# An antibody Fv against a thioesterase family protein

Our target is a thioesterase family protein from Gemmatimonadota: MPLPFRVQQRVRWSDCDPLGIIWYGSYLKYFEAAEHDMMRASGLPFETLRLERGVQIPRKAFQVEFHSPAQMDELLDVECGVAKIGQTSLTFRFEAYRASDRAHRASATLTVVSVVKETMQKRPIPDWMREALHPFVIK

Our starting binder is this antibody Fv: VH: QVQLQESGPGLVKPSETLSLTCTVSGGSISSGTYLWTWIRQSPGKGLEWIGHILNPRNIDYNPSLKSRLTISIDTSKTQFSLKLSSVTAADTAIYYCVRERHGGLGSIWGQGTMVTVSS VL: DIQMTQSPSSLSASVGDRVTITCQASQDTNGWLNWYQQKPGKAPKLLIYDVDKLQTGVPSRFSGSGSGTDFTFTISSLQPEDIATYFCQHYYYYYTAFGGGTKVEIK

Co-folded model of the target and the binder:
Amino acid sequence: MPLPFRVQQRVRWSDCDPLGIIWYGSYLKYFEAAEHDMMRASGLPFETLRLERGVQIPRKAFQVEFHSPAQMDELLDVECGVAKIGQTSLTFRFEAYRASDRAHRASATLTVVSVVKETMQKRPIPDWMREALHPFVIK
Amino acid sequence: QVQLQESGPGLVKPSETLSLTCTVSGGSISSGTYLWTWIRQSPGKGLEWIGHILNPRNIDYNPSLKSRLTISIDTSKTQFSLKLSSVTAADTAIYYCVRERHGGLGSIWGQGTMVTVSS
Amino acid sequence: DIQMTQSPSSLSASVGDRVTITCQASQDTNGWLNWYQQKPGKAPKLLIYDVDKLQTGVPSRFSGSGSGTDFTFTISSLQPEDIATYFCQHYYYYYTAFGGGTKVEIK
């Protein structure tokens, strides 16, 4: 079952090593872009969350597994979803597939912590944030 | 209050392209927040999801229609559009445009427009 | 792709009756299952999302249950204003499938 959110990403010349194979750090950019676009689709883009709602979500942990190499000019489906909503933390899951045949390129998880912007104190994930993220929760 | 209204020809000849526009009033059309969705309803197939656009780089189509289908958005005109090429009688339906969040929450539906494919 | 089989296609019941409609998916929906009401001449309206959650403003006589591939929609006490066609929907990000609908009438 695909994850709840998807963006497409072309593997660009600048995303590759000299052999024309995706550099592993490029996945961080792709997954972060997917997370940001999903948050925008939830109605809580990062700047709204930080400036209007007073919540920041600093990164706590990030893990990546590489399954097969992606090539220059390949089109990827970058999938994203919410794996877990804890009391003060969120875990996002990511998958990257070649769009043409779904060859599995990479998987990742990202754990973030909900904090008050000004104090950086942990705070519960607000109910309005849980509601906004609900459509993106992996079931 | 946000309202959606479908517009386009009610009669289309077989093999031609069906072109519909949804005009959004009482609000803006923002890219990246809502799904701007097309759904059709026919006696033979009932309700059928056609596709949606979140933004120009995030568009999803029903696989059964994908090869003939283009959905686009024009934020400056507060409109989004549907083009379905090579139509047949099977494409005769009431076409709805819909604004929704993921999961169908908070959906706002247009009135629907009848499109008949006939020579 | 997931196909939704809904039954019955129509039913008649008296005011106050309990009405039950079923929907079966060809594959596990992972809980992404909604129910819509469509009154004649109108666009469909979301009643229940994620199997059993009522949309805001929807009366409590409407409920949903089920898991996996088998789902049930219930009207606990049918009212005259509930005459409509009801549809199940499997929803996930880039694909949606509807059931064939169930027309509910008053005897």
């Amino acid at each position: 079952m695909p994850l709840p959110f998807r963006v497409q990403q072309r593997v660009r010349w600048s995303d590759c090593d000299p052999l024309g194979i995706i550099w592993y750090g490029s996945y961080l950019k792709y997954f972060e872009a997917a997370e940001h676009d999903m948050m925008r689709a939830s109605g809580l883009p990062f700047e709204t969350l930080r400036l209007e709602r007073g919540v920041q979500i600093p990164r706590k942990a990030f893990q990546v597994e590489f399954h097969s190499p992606a090539q220059m000019d390949e089109l990827l489906d970058v999938e994203c979803g919410v794996a877990k909503i804890g009391q003060t933390s969120l875990t996002f899951r990511f998958e990257a597939y070649r769009a043409s045949d779904r060859a599995h390129r990479a998987s990742a998880t990202l754990t973030v912590v909900s904090v008050v912007k000004e104090t950086m104190q942990k705070r519960p994930i607000p109910d309005w944030m849980r509601e906004a993220l609900h459509p993106f929760v992996i079931k | 209050q946000v309202q959606l209204q479908e517009s386009g020809p009610g009669l289309v000849k077989p093999s031609e392209t069906l072109s519909l526009t949804c005009t959004v009033s009482g609000g803006s059309i923002s890219s990246g927040t809502y799904l701007w969705t097309w759904i059709r309803q026919s006696p033979g197939k009932g309700l059928e999801w056609i596709g949606h656009i979140l933004n120009p780089r995030n568009i999803d189509y029903n696989p059964s229609l994908k090869s003939r289908l283009t959905i686009s958005i024009d934020t400056s005109k507060t409109q989004f559009s549907l083009k379905l090429s090579s139509v047949t009688a099977a494409d005769t339906a009431i076409y709805y445009c819909v604004r929704e969040r993921h999961g169908g929450l908070g959906s706002i539906w247009g009135q629907g427009t009848m499109v008949t494919v006939s020579s | 792709d997931i196909q939704m089989t809904q039954s019955p296609s129509s039913l008649s019941a008296s005011v106050g009756d309990r009405v039950t409609i079923t929907c079966q998916a060809s594959q596990d929906t992972n809980g992404w299952l909604n129910w819509y009401q469509q009154k004649p001449g109108k666009a469909p309206k979301l009643l229940i999302y994620d199997v059993d959650k009522l949309q805001t403003g929807v009366p409590s006589r409407f409920s949903g249950s089920g898991s996996g591939t088998d789902f049930t929609f219930t009207i606990s006490s049918l009212q005259p204003e509930d005459i409509a066609t009801y549809f199940c929907q499997h929803y996930y990000y880039y694909y949606t499938a509807f059931g064939g609908g169930t027309k509910v009438e008053i005897k």

HC and LC mark the binder's heavy and light chains, each numbered sequentially, and residues without a chain label are the target's. Every structure and binding outcome here is computed, and none is measured.

The site brings together the target's N-terminal loop and strand, a helix end around A41, and the C-terminal stretch from H134 to K139. At the start, HC L54, HC H102 and LC Y93 gather around F5, while HC D60 forms a salt bridge with R6. Each mutant is built from the best design so far, which we call the template, and compared with it.

## 1. LC Y93→H

According to the prediction, LC Y93→H binds far better than the template. In this CDR-L3 position, tyrosine lies against P4, F5 and R6. The smaller histidine keeps only P4, and HC H102 lets go of P135, so the contacts don't explain the gain. This mutant becomes the template.

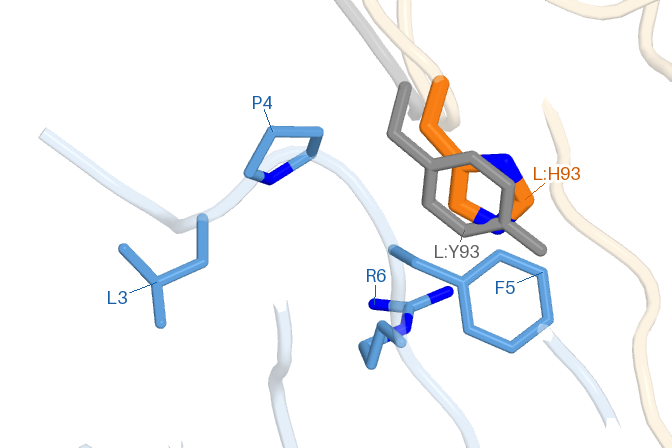
LC Y93→H beside L3, P4, F5 and R6, with the old side chain gray, the new one orange and target residues blue. Dashes in these pictures mark polar contacts in a single prediction; the text counts only contacts that most of the models share.

## 2. HC H102→L

With HC H102→L, predicted binding drops sharply. The histidine, in CDR-H3, rests against F5 and F136, whereas the leucine mutant cannot be placed reliably on the target. Perhaps those phenylalanines suit a flat ring better than a branched aliphatic chain. We keep the template.

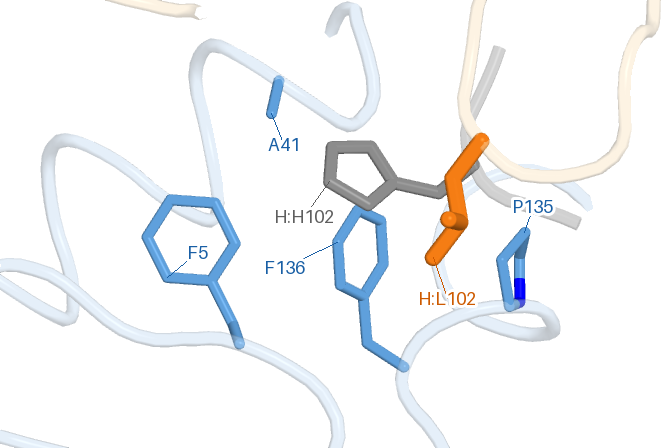
HC H102→L near F5, A41, P135 and F136.

## 3. HC T33→R

Set against the template, HC T33→R is predicted to bind about equally well. Threonine hydrogen-bonds to the backbone of R40, while arginine leans on G43 instead. Elsewhere, LC Y94 picks up L3 and F5, and HC R101 loses its bond to the S42 backbone. It looks like an even trade, and the edit is set aside.

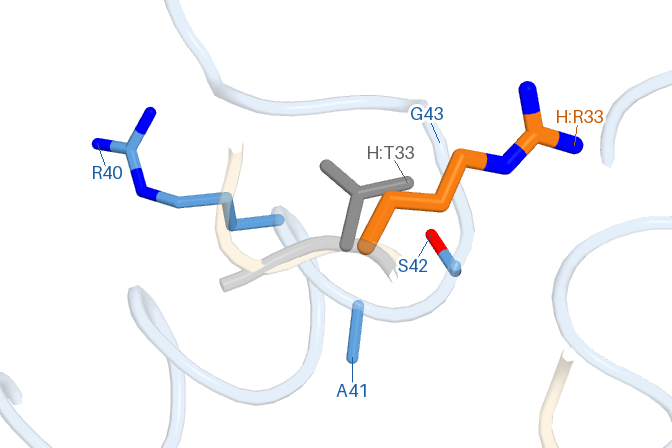
HC T33→R alongside R40, A41, S42 and G43.

## 4. HC I59→R

The HC I59→R edit is roughly neutral for computed affinity. Isoleucine only grazes R6, and arginine hydrogen-bonds to it through its own backbone. Such a bond needs no particular side chain, which may be why arginine adds little. The template stands.

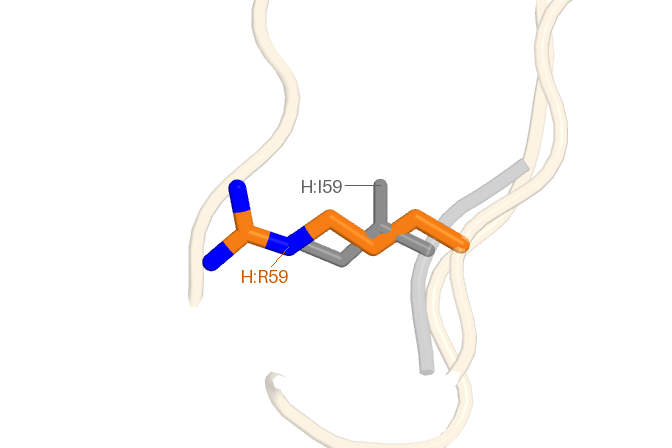
A close view of HC I59→R.

## 5. HC H102→Y

HC H102→Y stabilizes the modelled complex. Tyrosine retains histidine's contacts with F5 and F136 and adds A41 and P135. Nearby, HC R101 shifts its hydrogen bond from the backbone of S42 to that of A41, and HC T33 loses its bond to R40. The larger ring plausibly fills this nonpolar patch more completely, which also fits leucine's poor showing. We carry the tyrosine forward.

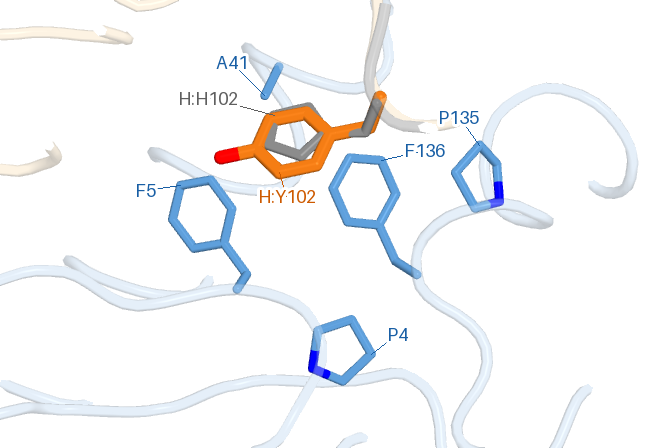
HC H102→Y among P4, F5, A41, P135 and F136.

## 6. HC L54→I and HC N58→D

As a result of HC L54→I and HC N58→D, much predicted affinity is lost. In the template's CDR-H2, leucine covers F5 and A41, and asparagine hydrogen-bonds to the R6 backbone. The mutant gives no trustworthy bound arrangement. Isoleucine branches closer to the main chain, and aspartate lacks asparagine's hydrogen-bond donor, so either could be responsible. Neither is kept.

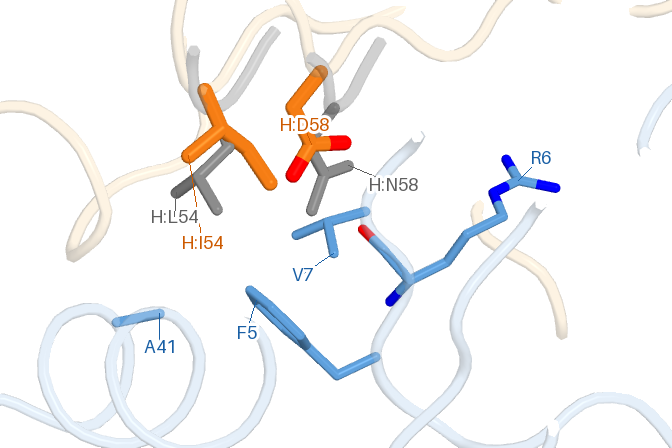
HC L54→I and HC N58→D, overlaid on the template's pose, with F5, R6, V7 and A41.

## 7. HC T33→R and LC Y94→R

The prediction has HC T33→R with LC Y94→R binding better than the template. Where threonine merely brushes R40 and A41, HC R33 bonds to the A41 backbone and rests on G43. LC R94 preserves tyrosine's bond to the L3 backbone and its contact with R6, despite the like charges, and exchanges P2 for P4 and F5.

Next door, LC H93 gains contact with L3 and bonds to the backbones of P2 and K139. Against that, HC L54 and HC R101 release A41, and LC N30 loses a bond to K139. The neutral third mutant hints that LC R94 matters, but that was a different template, so the credit stays with the pair. Both edits go forward.

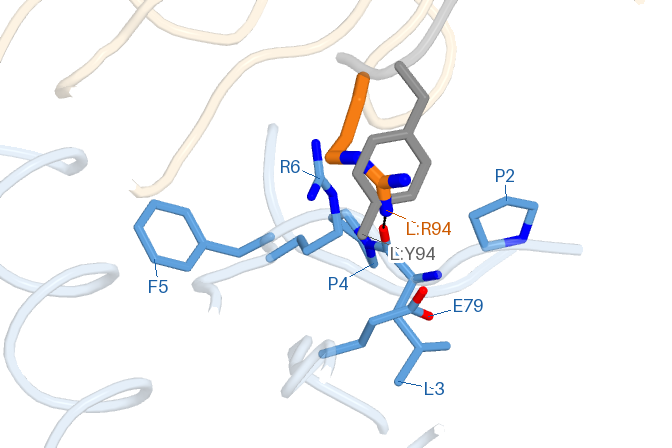
LC Y94→R with P2, L3, P4, F5, R6 and E79.

## 8. HC R33→P

With HC R33→P, predicted binding goes down. Proline touches A41 but gives up arginine's hydrogen bond there and its contact with G43. The main-chain bond between HC G32 and A41 also goes, as does the bond from LC H93 to K139, although HC R101 regains S42. Proline's rigid ring may keep CDR-H1 from fitting the helix end. Arginine stays.

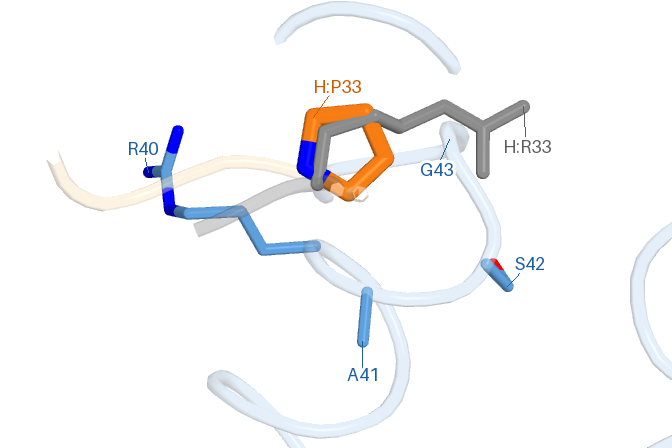
HC R33→P beside R40, A41, S42 and G43.

## 9. HC R57→I and LC Y92→E

Compared with the template, HC R57→I with LC Y92→E is predicted to bind far worse. Isoleucine still meets V7, but arginine's hydrogen bonds to the Q8 backbone disappear. Glutamate trades tyrosine's contact with M1 for a salt bridge to K139. LC H93 loses its hold on P2, L3 and K139, while HC L54 recovers A41. The gains apparently cannot cover the losses, though we can't divide the blame between the edits. We drop both.

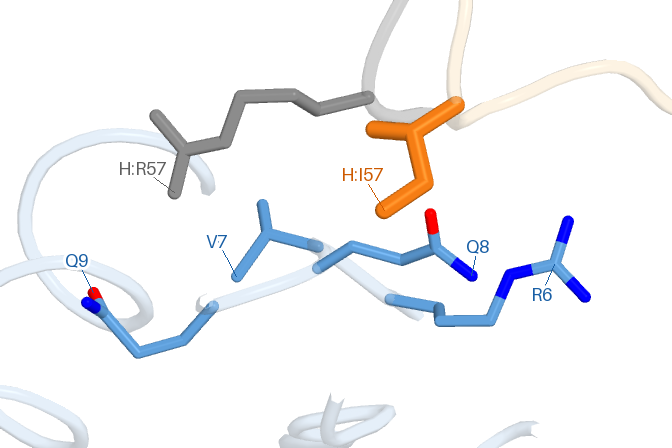
HC R57→I along R6, V7, Q8 and Q9.

## 10. LC Y49→N

The LC Y49→N edit has little effect on predicted affinity. Neither side chain makes a lasting target contact from this framework position, which probably explains the tolerance. Elsewhere, the LC D28 backbone gains a bond to K139, and LC W32 loses P135. The template is unchanged.

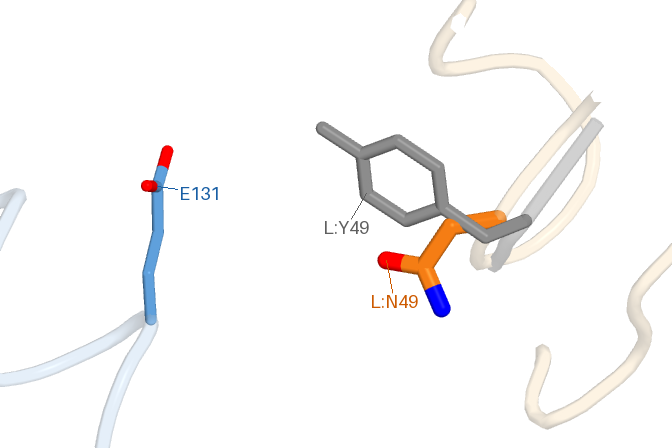
LC Y49→N with the target's E131.

## 11. HC G32→Y

HC G32→Y destabilizes the modelled complex. Glycine makes a backbone-to-backbone hydrogen bond with A41, whereas tyrosine only skims R40 and A41. A new bond from the LC N30 backbone to K139 seems not to compensate. Glycine's small size and flexibility may be what lets the loop approach so closely, and we retain it.

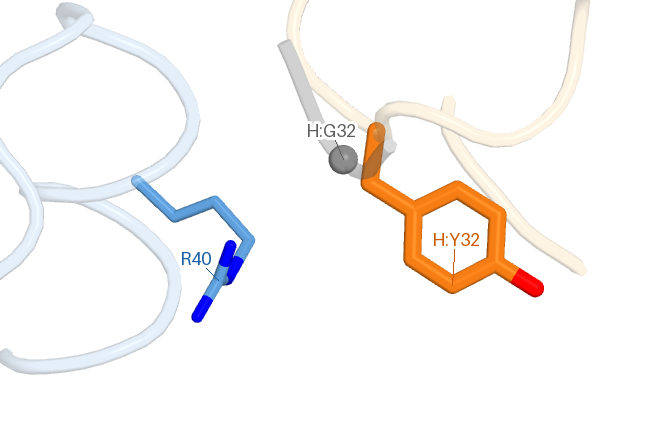
HC G32→Y next to R40.

## 12. HC N58→Y and LC Y92→H

Together, HC N58→Y and LC Y92→H cost a great deal of predicted affinity. The template's asparagine bonds to the R6 backbone and its tyrosine sits against M1, but the mutant's placement is too uncertain to read contacts from. Crowding at the strand or poorer packing on M1 could each contribute. Both edits are discarded.

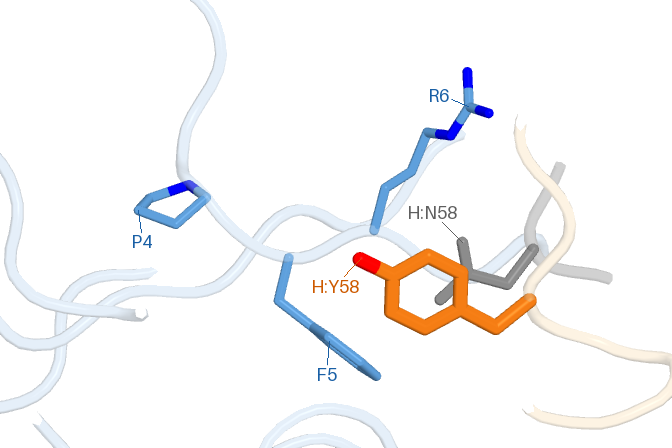
HC N58→Y near P4, F5 and R6.

## 13. HC R57→Y and HC N58→D

According to the prediction, HC R57→Y with HC N58→D binds far worse than the template. The original pair holds the strand from R6 to Q8, but the mutant docks differently. Tyrosine now meets K60, A61 and T111, while aspartate forms a salt bridge with K84 and hydrogen bonds with S89 and T91. Attractive as these sound, they appear to be a poor substitute for the original grip. We stay with the template.

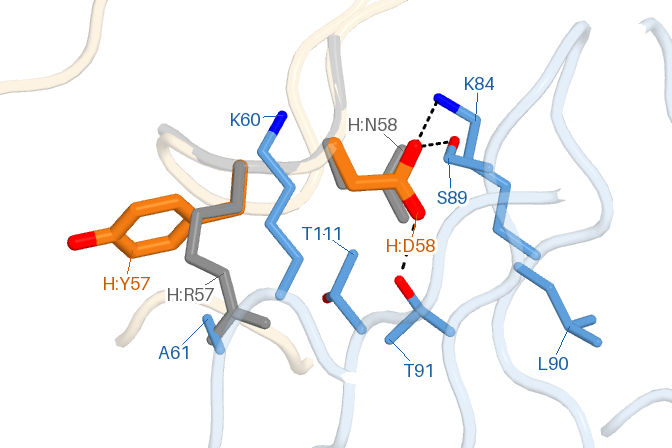
HC R57→Y and HC N58→D near K60, K84, S89, T91 and T111, with the template overlaid on the mutant's pose.

## 14. LC Y49→V

With LC Y49→V, predicted binding stays about where it is. Valine, like tyrosine, has no consistent contact with the target. P135 passes from LC W32 to LC Y91, and the LC D28 backbone bonds to K139. Side-chain identity seems to matter little here, so tyrosine remains.

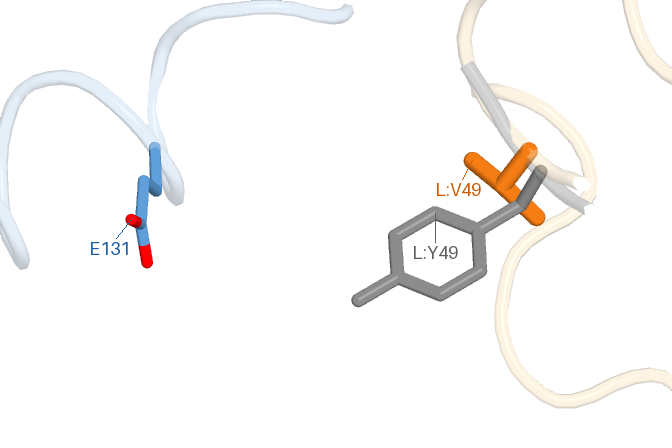
LC Y49→V with the target's E131.

## 15. LC Y92→R

Weighed against the template, LC Y92→R has far weaker computed binding. Arginine touches M1 as tyrosine does, so that contact alone explains little. Around it, LC H93 swaps its bond to the P2 backbone for one to P135, HC R33 loses G43, HC R57 loses V7, and HC L54 regains A41. Tyrosine may help hold CDR-L3 in register, a reading consistent with the glutamate and histidine mutants. The edit is not adopted.

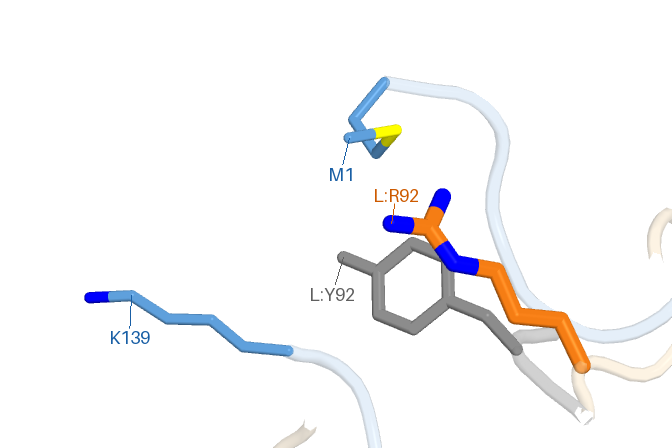
LC Y92→R with M1 and K139.

## What this target wants

The best design is the seventh mutant, which carries HC T33→R, HC H102→Y, LC Y93→H and LC Y94→R. It has a confidently modelled interface and is predicted to bind far better than the start.

Here is its sequence: VH: QVQLQESGPGLVKPSETLSLTCTVSGGSISSGRYLWTWIRQSPGKGLEWIGHILNPRNIDYNPSLKSRLTISIDTSKTQFSLKLSSVTAADTAIYYCVRERYGGLGSIWGQGTMVTVSS VL: DIQMTQSPSSLSASVGDRVTITCQASQDTNGWLNWYQQKPGKAPKLLIYDVDKLQTGVPSRFSGSGSGTDFTFTISSLQPEDIATYFCQHYYHRYTAFGGGTKVEIK

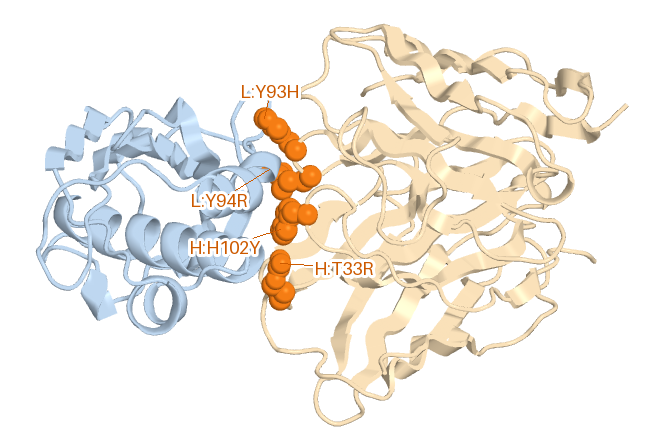
The whole final complex, with the target pale blue, the binder pale orange and the side chains that differ from the start as orange spheres.

The predictions favor an aromatic ring at HC 102, with tyrosine the best of those tried, against F5, A41, P135 and F136. Along the target's N-terminus they favor tyrosine at LC 92 and histidine at LC 93. Arginine at LC 94 is favored in combination with arginine at HC 33.

They also favor hydrogen bonds to the target's exposed backbone, from HC G32 and HC R33 at A41 and from HC R57 and HC N58 along the strand. The case for those last two rests only on paired edits.

Expect little from the edits tried at LC 49 and HC 59. The predictions argue against bulk at HC 32, proline at HC 33, leucine at HC 102 and charge at LC 92, and against giving up backbone hydrogen bonds for a new salt bridge.